Substitutions in a nanobody against a Myxococcia DUF3558 protein

The target was a DUF3558 domain-containing protein from Myxococcia: MRRWSLCLAVLAGCSADTPAPLQPLDCVPAQPGELLQRGGAYYRCVDAQLIDGVGCGPEGYPLGYGAKYADRFALEIHPVLSEAGQRFLEDTGACLQQRMAAWITSGSSCGEVWTQAFEDHPGCYLDSGFCALELGDTLIISAAVDPEDHQLPEQQAQLEVIAAGCLDP

The starting binder was a 119-residue nanobody: QVQLVESGGGLVQAGGSLRLSCAASGYTSSIYAMGWYRQAPGKERELVAGIHRKKDVTYYADSVKGRFTISRDNAKNTVYLQMNSLKPEDTAVYYCAALRWNTVLILYWGQGTQVTVSS

Predicted structure:
């Protein structure tokens, strides 16, 4: 909180003409080594703090995509990948959470969260070594995504960027 | 759109063999890889074998190594799964899937073919 006259102004009942500054959320994104233990916890924290605590709900990105897949990857997928595939999942998951933490605020709308979160996917995938994944790891990870989520326009657009980044080894 | 049609499933005694086929049609020029997955009742779908469209690279789950062989005929846009030494635990619906390289995380699925291995 800013300290210039704020304590005194509160007692005097002064006008709050200046809008409150947007605040970072009180949620700590995972480091790569934390993803197995934490799963989707970051995203559940995010949802609990959006829209004055109402959240974006089960159809929004934090619960309906971020937490769903973070939990699934930690519990079901990570154990069946190669060591390199495991590192990829850990690095990508942490990247997505850390990028979200850098832009998300108390004023973020559910539509903005949806759009910006998907825009972060290609960079995180490419930076974490998606193009070097072995065939089995790629097929296992791809099959973990629900078919209905494959049809999302945002998902399809971002995957073209990933594919283009992989074309020229 | 990619369409996949599986065939070759059926009932076979333990120790027997089956050969599954998966024919791809539609926009097949962008297929990056194809795979066979299976799902037994009450279980999660699992990857069994995979093959690159162009590279000589394959994948096999540990449970099928040495018994199953995946192969391709790119001229026919078809992938095969030769399943030998079948066991009752191989009983499942087998699904073919295709992964397009320009949408690398999107799998196109076939309708599945039942394989039943009796003891």
């Amino acid at each position: 909180m800013r300290r210039w006259s704020l304590c005194l102004a509160v007692l005097a009942g002064c006008s709050a003409d200046t809008p409150a500054p947007l605040q970072p959320l009180d949620c700590v994104p995972a480091q790569p080594g934390e993803l197995l233990q934490r799963g989707g916890a970051y995203y559940r924290c995010v949802d609990a703090q959006l829209i004055d605590g109402v959240g974006c709900g089960p159809e929004g990105y934090p619960l309906g995509y971020g937490a769903k897949y973070a939990d699934r990857f930690a519990l079901e997928i990570h154990p069946v990948l190669s060591e390199a595939g495991q590192r990829f999942l850990e690095d990508t998951g942490a990247c997505l959470q850390q990028r979200m933490a850098a832009w998300i605020t108390s004023g973020s709308s559910c539509g903005e969260v949806w759009t910006q979160a998907f825009e972060d996917h290609p960079g995180c995938y490419l930076d974490s070594g998606f193009c070097a994944l072995e065939l089995g790891d790629t097929l296992i990870i791809s099959a973990a995504v629900d078919p209905e989520d494959h049809q999302l326009p945002e998902q399809q657009a971002q995957l073209e960027v990933i594919a283009a980044g992989c074309l020229d080894p | 759109q990619v369409q996949l049609v599986e065939s070759g499933g059926g009932l076979v005694q333990a120790g027997g063999s089956l050969r599954l086929s998966c024919a791809a049609s539609g926009y097949t020029s962008s297929i990056y890889a194809m795979g066979w997955y299976r799902q037994a009742p009450g279980k999660e779908r699992e990857l069994v074998a995979g093959i690159h469209r162009k590279k000589d690279v394959t994948y096999y789950a540990d449970s099928v190594k040495g018994r199953f062989t995946i192969s391709r005929d790119n001229a026919k846009n078809t992938v095969y799964l030769q399943m030998n030494s079948l066991k009752p635990e191989d009983t499942a619906v087998y699904y073919c899937a295709a992964l397009r390289w320009n949408t690398v995380l999107i799998l196109y699925w076939g309708q599945g073919t039942q394989v039943t291995v009796s003891s």

Numbering runs sequentially along each chain and follows no antibody scheme. None of these binders was made or assayed, so every structure and outcome is a prediction.

The site was mostly helical and hydrophobic. The target's stretch from Leu135 to Ala143 lay against the binder's framework residues Tyr37, Leu47 and Trp109, CDR2 residues Val57 and Tyr59, and CDR3 residues Leu99 and Leu107. The middle of CDR3 reached an adjoining target surface that included Tyr125, Phe130, His150, Leu159 and Ala163. Each step modified the template, meaning the best design so far.

G50A+L105F was flagged as probably binding more loosely than the starting design. In CDR2, Ala50 made firmer contact with target Leu135. In CDR3, Phe105 kept the leucine's partners, including target Tyr125, Phe130 and Leu159, but its neighbor Ile106 lost contact with Leu159. The ring may have crowded the loop, although the two substitutions were not separated here.

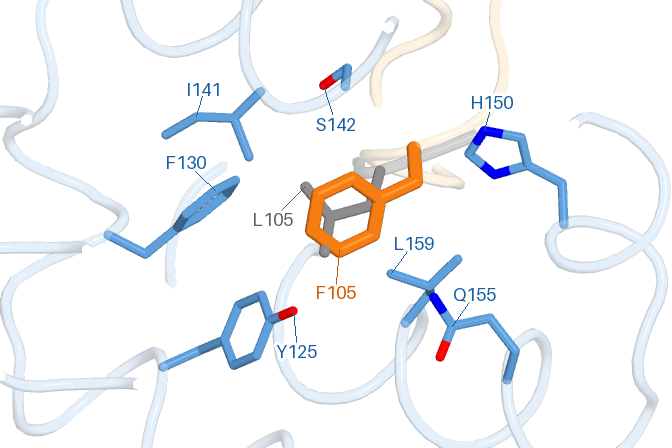
L105F near target Tyr125, Phe130 and Leu159, with the old side chain gray, the new one orange and the target's residues blue. Here and below, any dashes link polar atoms that lie close in one sampled model; the text goes by what most predictions agree on, which may be fewer bonds.

Modeling suggested that the binder retained its affinity with L99T+I106T, and the template stayed as it was. In CDR3, Thr99 only grazed target Leu139, where leucine had rested, and Thr106 kept target His150 but gave up Gln156 and Leu159. Either those contacts mattered little, or a new one between binder Leu105 and target Ile141 compensated.

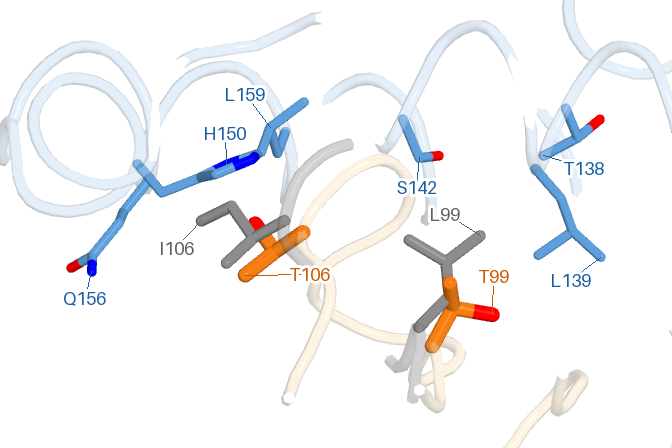
L99T+I106T with target Leu139, His150, Gln156 and Leu159.

The L107Y variant was expected to lose affinity. Leu107, near the end of CDR3, sat against target Ser142 and Ala143, and tyrosine kept both while also reaching Leu139. The contacts do not explain the loss, though a large ring may fit poorly so close to the helix.

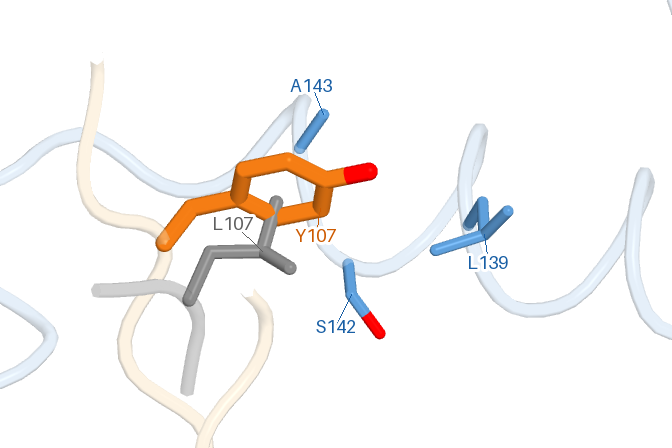
L107Y beside target Leu139, Ser142 and Ala143.

L99Y+L107P looked like a far worse binder than the template in the models. The two leucines had covered target Leu139, Ser142 and Ala143, and without them the nanobody could not be placed reliably. Extra bulk at 99 or a proline-constrained backbone at 107 could have disturbed the base of CDR3.

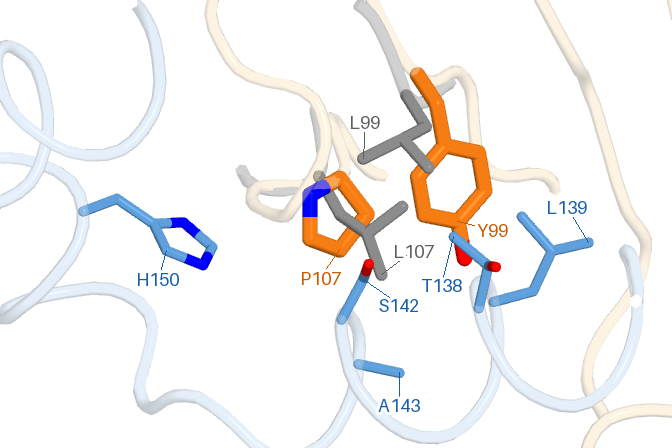
L99Y+L107P with target Leu139, Ser142 and Ala143.

T103S came out as probably indistinguishable from the template and was not kept. Thr103 in CDR3 had only brushed target Leu159, and serine found no consistent partner. Binder Val104 lost target Phe130 and Ala163, and binder Leu105 lost target Tyr125, at no evident cost.

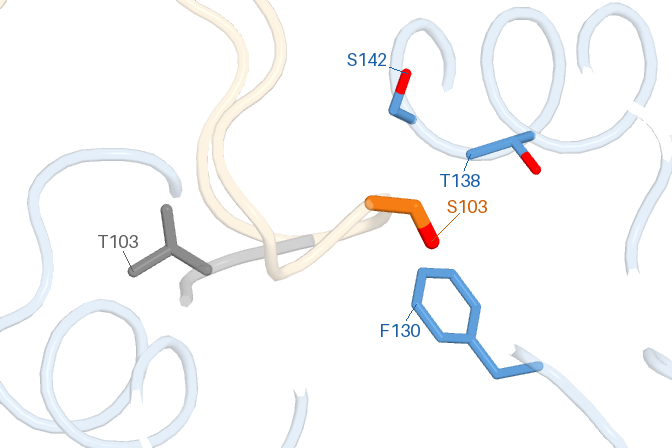
T103S near target Phe130, Thr138 and Ser142, with the old binder superimposed on the new pose.

With Y59D+L105N, modeling suggested a loss of affinity. Asp59 in CDR2 stayed against target Gly136 and gained a hydrogen bond to its backbone, but brought a negative charge close to target Glu134. Asn105 hydrogen-bonded to target Ser142 while giving up Tyr125, Phe130 and the bond to His150. Charge repulsion, lost hydrophobic contact or both may have outweighed the new bonds.

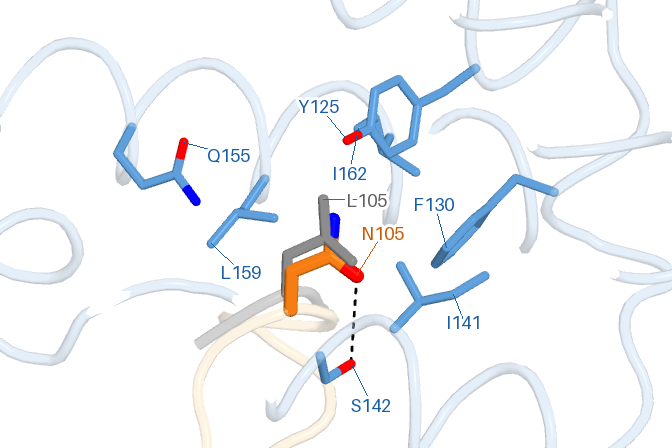
L105N among target Tyr125, Phe130, Ser142 and Leu159.

The V57I+L107Y variant was predicted to lose a great deal of affinity. Ile57 still met target Leu135, and Tyr107 still met Ser142 and Ala143. Elsewhere, binder Leu99 gained target Ser142 and binder Ile106 lost target His150. Since L107Y alone had cost less, isoleucine probably added to the penalty, for reasons the contacts leave unclear.

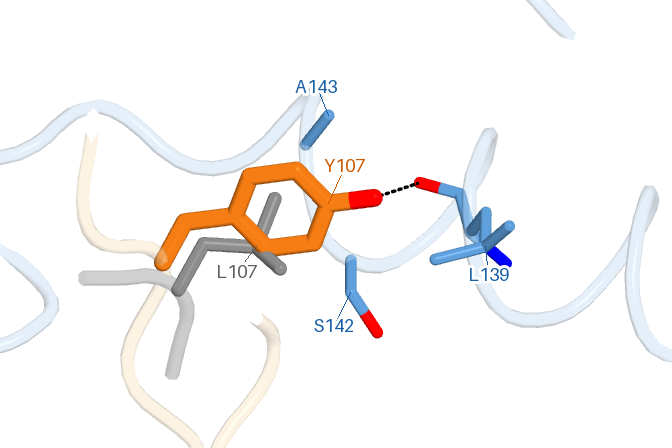
L107Y against target Leu139, Ser142 and Ala143.

N102I looked like a better binder in the models and became the template. Like the asparagine, this CDR3 isoleucine only skimmed target Leu159, Glu160 and Ala163. Binder Leu105 actually lost target Tyr125 and its backbone bond to His150, and binder Ile106 lost target Gln156. The contacts therefore do not account for the gain. A nonpolar, beta-branched residue may have suited the surroundings or the loop's shape.

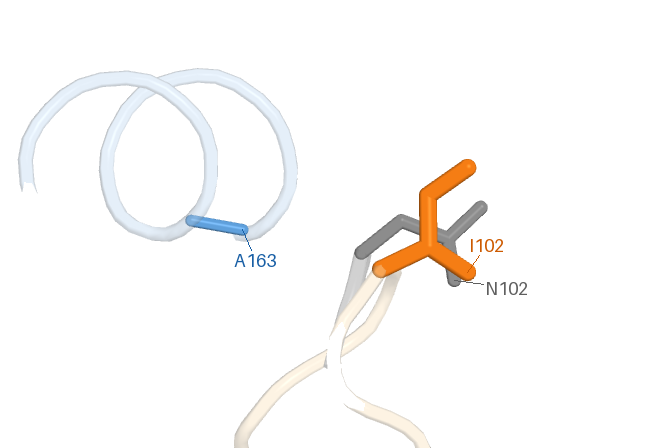
N102I near target Ala163.

V104T, made on the new template, was flagged as probably much looser. Val104 in CDR3 had nestled among target Phe130, Leu159 and Ala163. Threonine kept only Leu159, and binder Ile106 lost its own contact with that residue. Threonine is about the size of valine, so the likely problem was a hydroxyl replacing a methyl on a hydrophobic patch, where shedding water earns little in return.

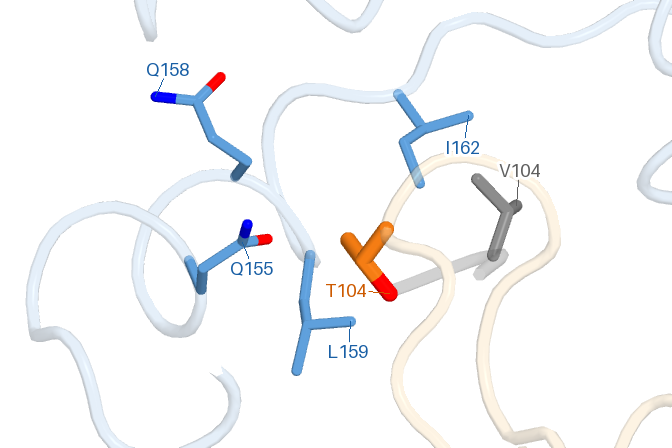
V104T near target Gln155, Leu159 and Ile162, with the old binder superimposed on the new pose.

Modeling suggested that L107M sharply reduced affinity. Methionine preserved the contacts with target Ser142 and Ala143, but the rest of CDR3 rearranged. Binder Trp101 gained target Ala163 and Cys166, while binder Val104 lost Phe130 and Ala163, and binder Leu105 lost Ser142. Taken with the tyrosine result, this suggested that leucine's particular shape at 107 helped seat the loop.

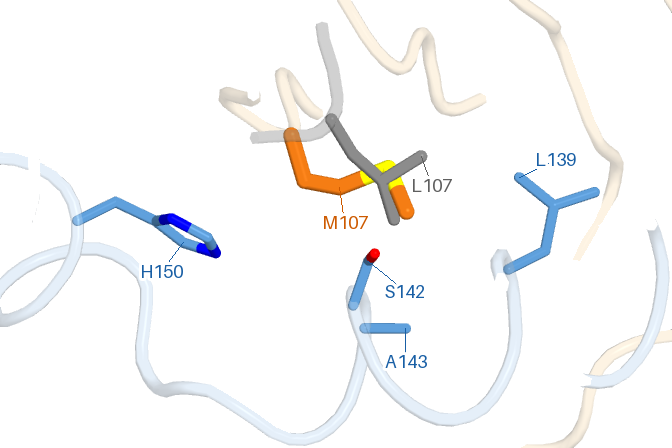
L107M with target Leu139, Ser142, Ala143 and His150.

L105F on its own was expected to cost much of the affinity. Phenylalanine kept target Phe130 and Ser142, added Tyr125 and Ile141, and lost Leu159, while binder Val104 came away from target Ala163. The larger side chain reached new partners, but apparently at the expense of the loop's fit.

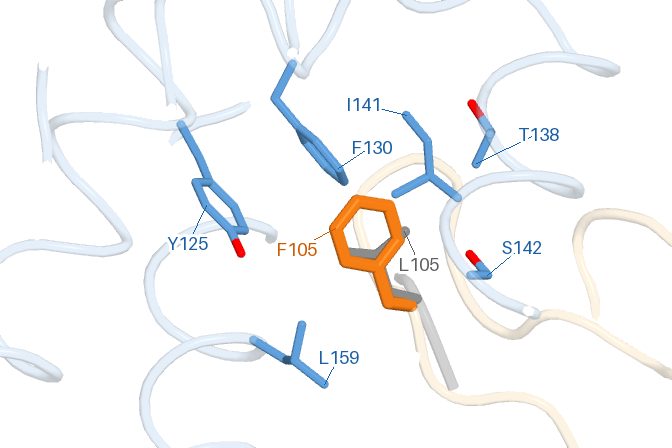
L105F among target Tyr125, Phe130, Ile141 and Ser142.

L105F+L107Y also looked like a far worse binder, and its modeled position on the target shifted. Phe105 traded target Phe130 for Tyr125, while Tyr107 stayed on Ser142 and Ala143. Binder Thr103 gained target Leu159, but binder Val104 again lost target Ala163. Each ring had been unfavorable alone, and neither rescued the other.

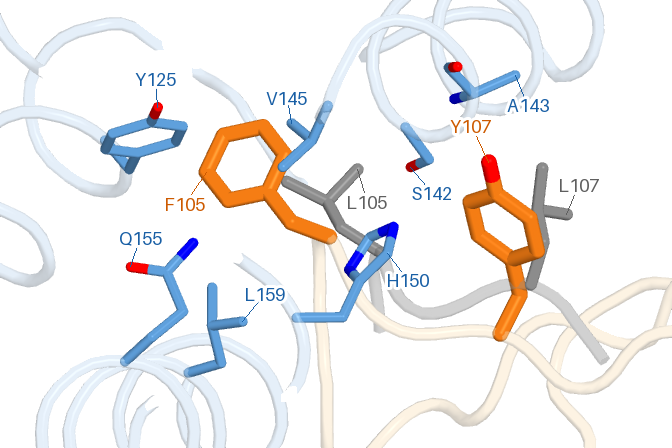
L105F+L107Y with target Tyr125, Ser142, Ala143 and Leu159.

W101H+V104P was flagged as probably tighter, and both substitutions joined N102I in the template. His101, like the tryptophan before it, made only glancing contact with target Ala163. Pro104 kept valine's hold on target Phe130, Leu159 and Ala163, and binder Leu105 regained target Tyr125. Proline may have stiffened CDR3 while preserving a nonpolar surface, but neither substitution was tried alone.

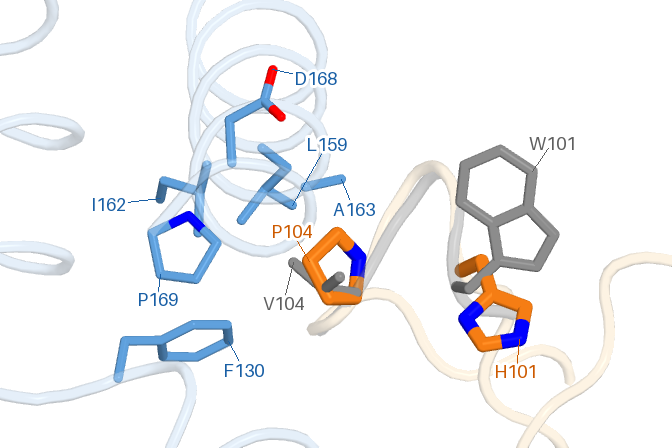
W101H+V104P near target Phe130, Leu159, Ile162 and Ala163.

Modeling suggested that the binder lost affinity upon Y59P+L105D. Pro59 kept target Gly136 and added Leu135. Asp105 left target Tyr125, Phe130, Ser142 and Leu159 for Gln155 and a backbone hydrogen bond to His150. Binder Pro104 also lost target Ala163, although binder Ala33, Ile102 and Thr103 gained contacts. A carboxylate is costly to bury, which may explain its retreat, but the proline at 59 could share the blame.

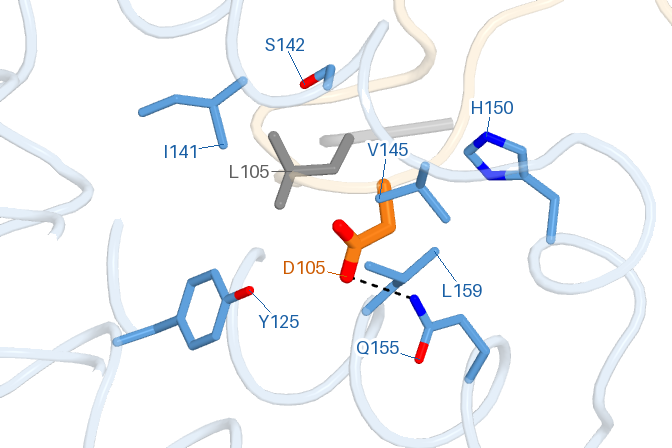
L105D with target Tyr125, His150, Gln155 and Leu159.

The T58W variant was predicted to keep about the template's affinity and was not carried forward. Threonine and tryptophan alike hardly reached target Leu135. This CDR2 side chain probably pointed away from the interface, where added bulk made little difference.

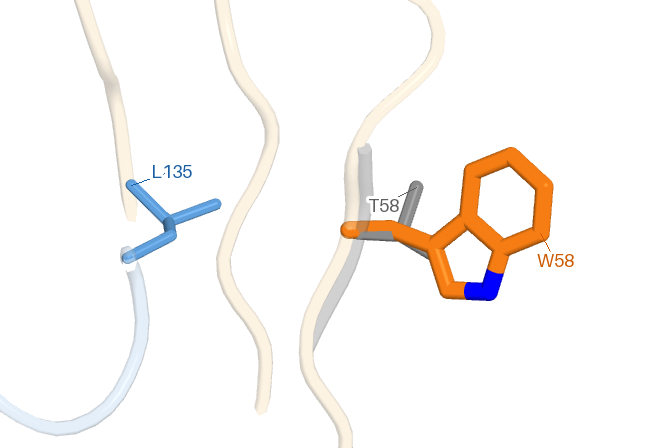
T58W near target Leu135.

V57E+L105H looked like a better binder in the models and became the template. Glu57 kept valine's contact with target Leu135 and added a hydrogen bond to its backbone. His105 left target Phe130 and lay among Tyr125, Ile141, Val145, His150 and Leu159. Its side chain hydrogen-bonded to Tyr125 and to the backbone of Ile141 and Ser142, and its own backbone paired with that of Ser142.

The loop adjusted around it. Binder Arg100 formed a salt bridge with target Glu160 and binder Ile102 reached target Phe130, while binder Pro104 lost Leu159 and Ala163 and binder Ile106 lost His150. Histidine may have combined filling the pocket with satisfying its polar groups, as leucine, phenylalanine, asparagine and aspartate had not. Its contribution cannot be separated from that of Glu57, however.

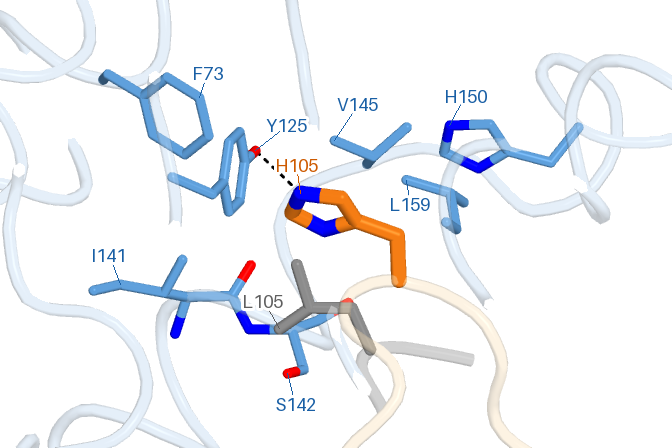
L105H among target Tyr125, Ile141, Ser142, Val145 and His150.

I102Y+P104V came out as probably much looser than this template. Tyr102 kept target Phe130 and Cys166 but lost Ala163, and Val104 kept target Tyr125 and Phe130 but lost Ile162. The hydrogen bond from binder His105 to target Tyr125 disappeared, although binder Thr103 and Ile106 made new backbone bonds to target Ser142. Valine had served at 104 earlier, so either the tyrosine was too large or the rearranged loop now depended on proline, or both.

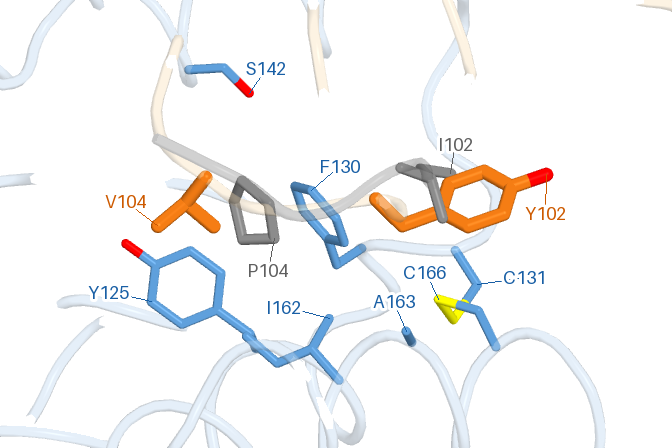
I102Y+P104V with target Tyr125, Phe130, Ile162, Ala163 and Cys166.

Modeling suggested a large loss of affinity with A33S+L99F. Ala33 in CDR1 had lightly touched target Leu135 and Leu139, and Leu99 had rested on Leu139 and Ser142. The variant gave no trustworthy complex from which to read contacts. This echoed the earlier aromatic substitution at 99 and hinted at limited room there, though both came with a second change.

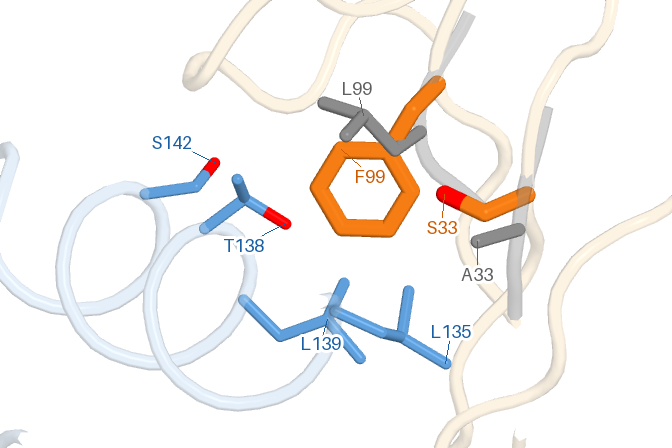
A33S+L99F with target Leu135, Leu139 and Ser142.

The best design carried V57E+W101H+N102I+V104P+L105H and was predicted to bind far better than the start, with a confidently modeled interface: QVQLVESGGGLVQAGGSLRLSCAASGYTSSIYAMGWYRQAPGKERELVAGIHRKKDETYYADSVKGRFTISRDNAKNTVYLQMNSLKPEDTAVYYCAALRHITPHILYWGQGTQVTVSS

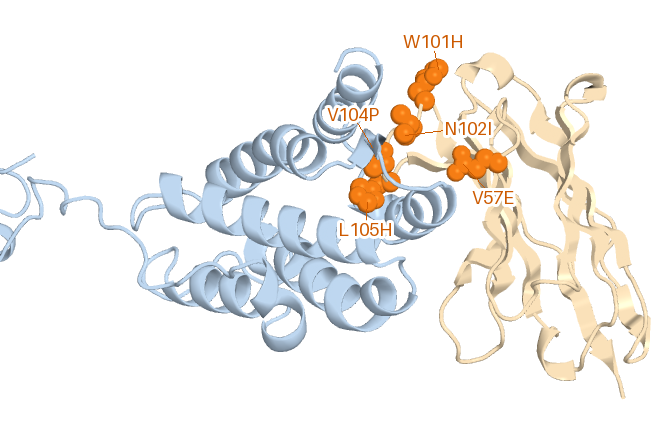
The final complex, with the target pale blue, the binder pale orange and the side chains that differ from the start as orange spheres.

The predictions favor a binder that covers the target's Leu135 to Ala143 stretch with close-fitting, largely nonpolar side chains. Binder Tyr37, Leu47, Tyr59, Leu99, Leu107 and Trp109 provided that cover, although the framework positions were never varied. Tyr37 and Glu57 added hydrogen bonds to the target's backbone. In the middle of CDR3, the models favor compact hydrophobic residues facing target Phe130 and its neighbors, with isoleucine at 102 and proline at 104. At 105 they favor histidine, at least alongside Glu57, bonding to target Tyr125 and the backbone of Ile141 and Ser142. In that arrangement, binder Arg100 and Thr103 engaged target Glu160.

The predictions argue against threonine at binder position 104, phenylalanine at 105, and tyrosine or methionine in place of Leu107. With less certainty, because these came in pairs, they also disfavor aromatics at 99 or 102, aspartate or proline at 59, and asparagine or aspartate at 105. Positions 58, 103 and 106 tolerated the substitutions tried. Overall, the models favor side chains that let the whole of CDR3 settle against the target, and extra bulk or an extra local contact was no guarantee of that.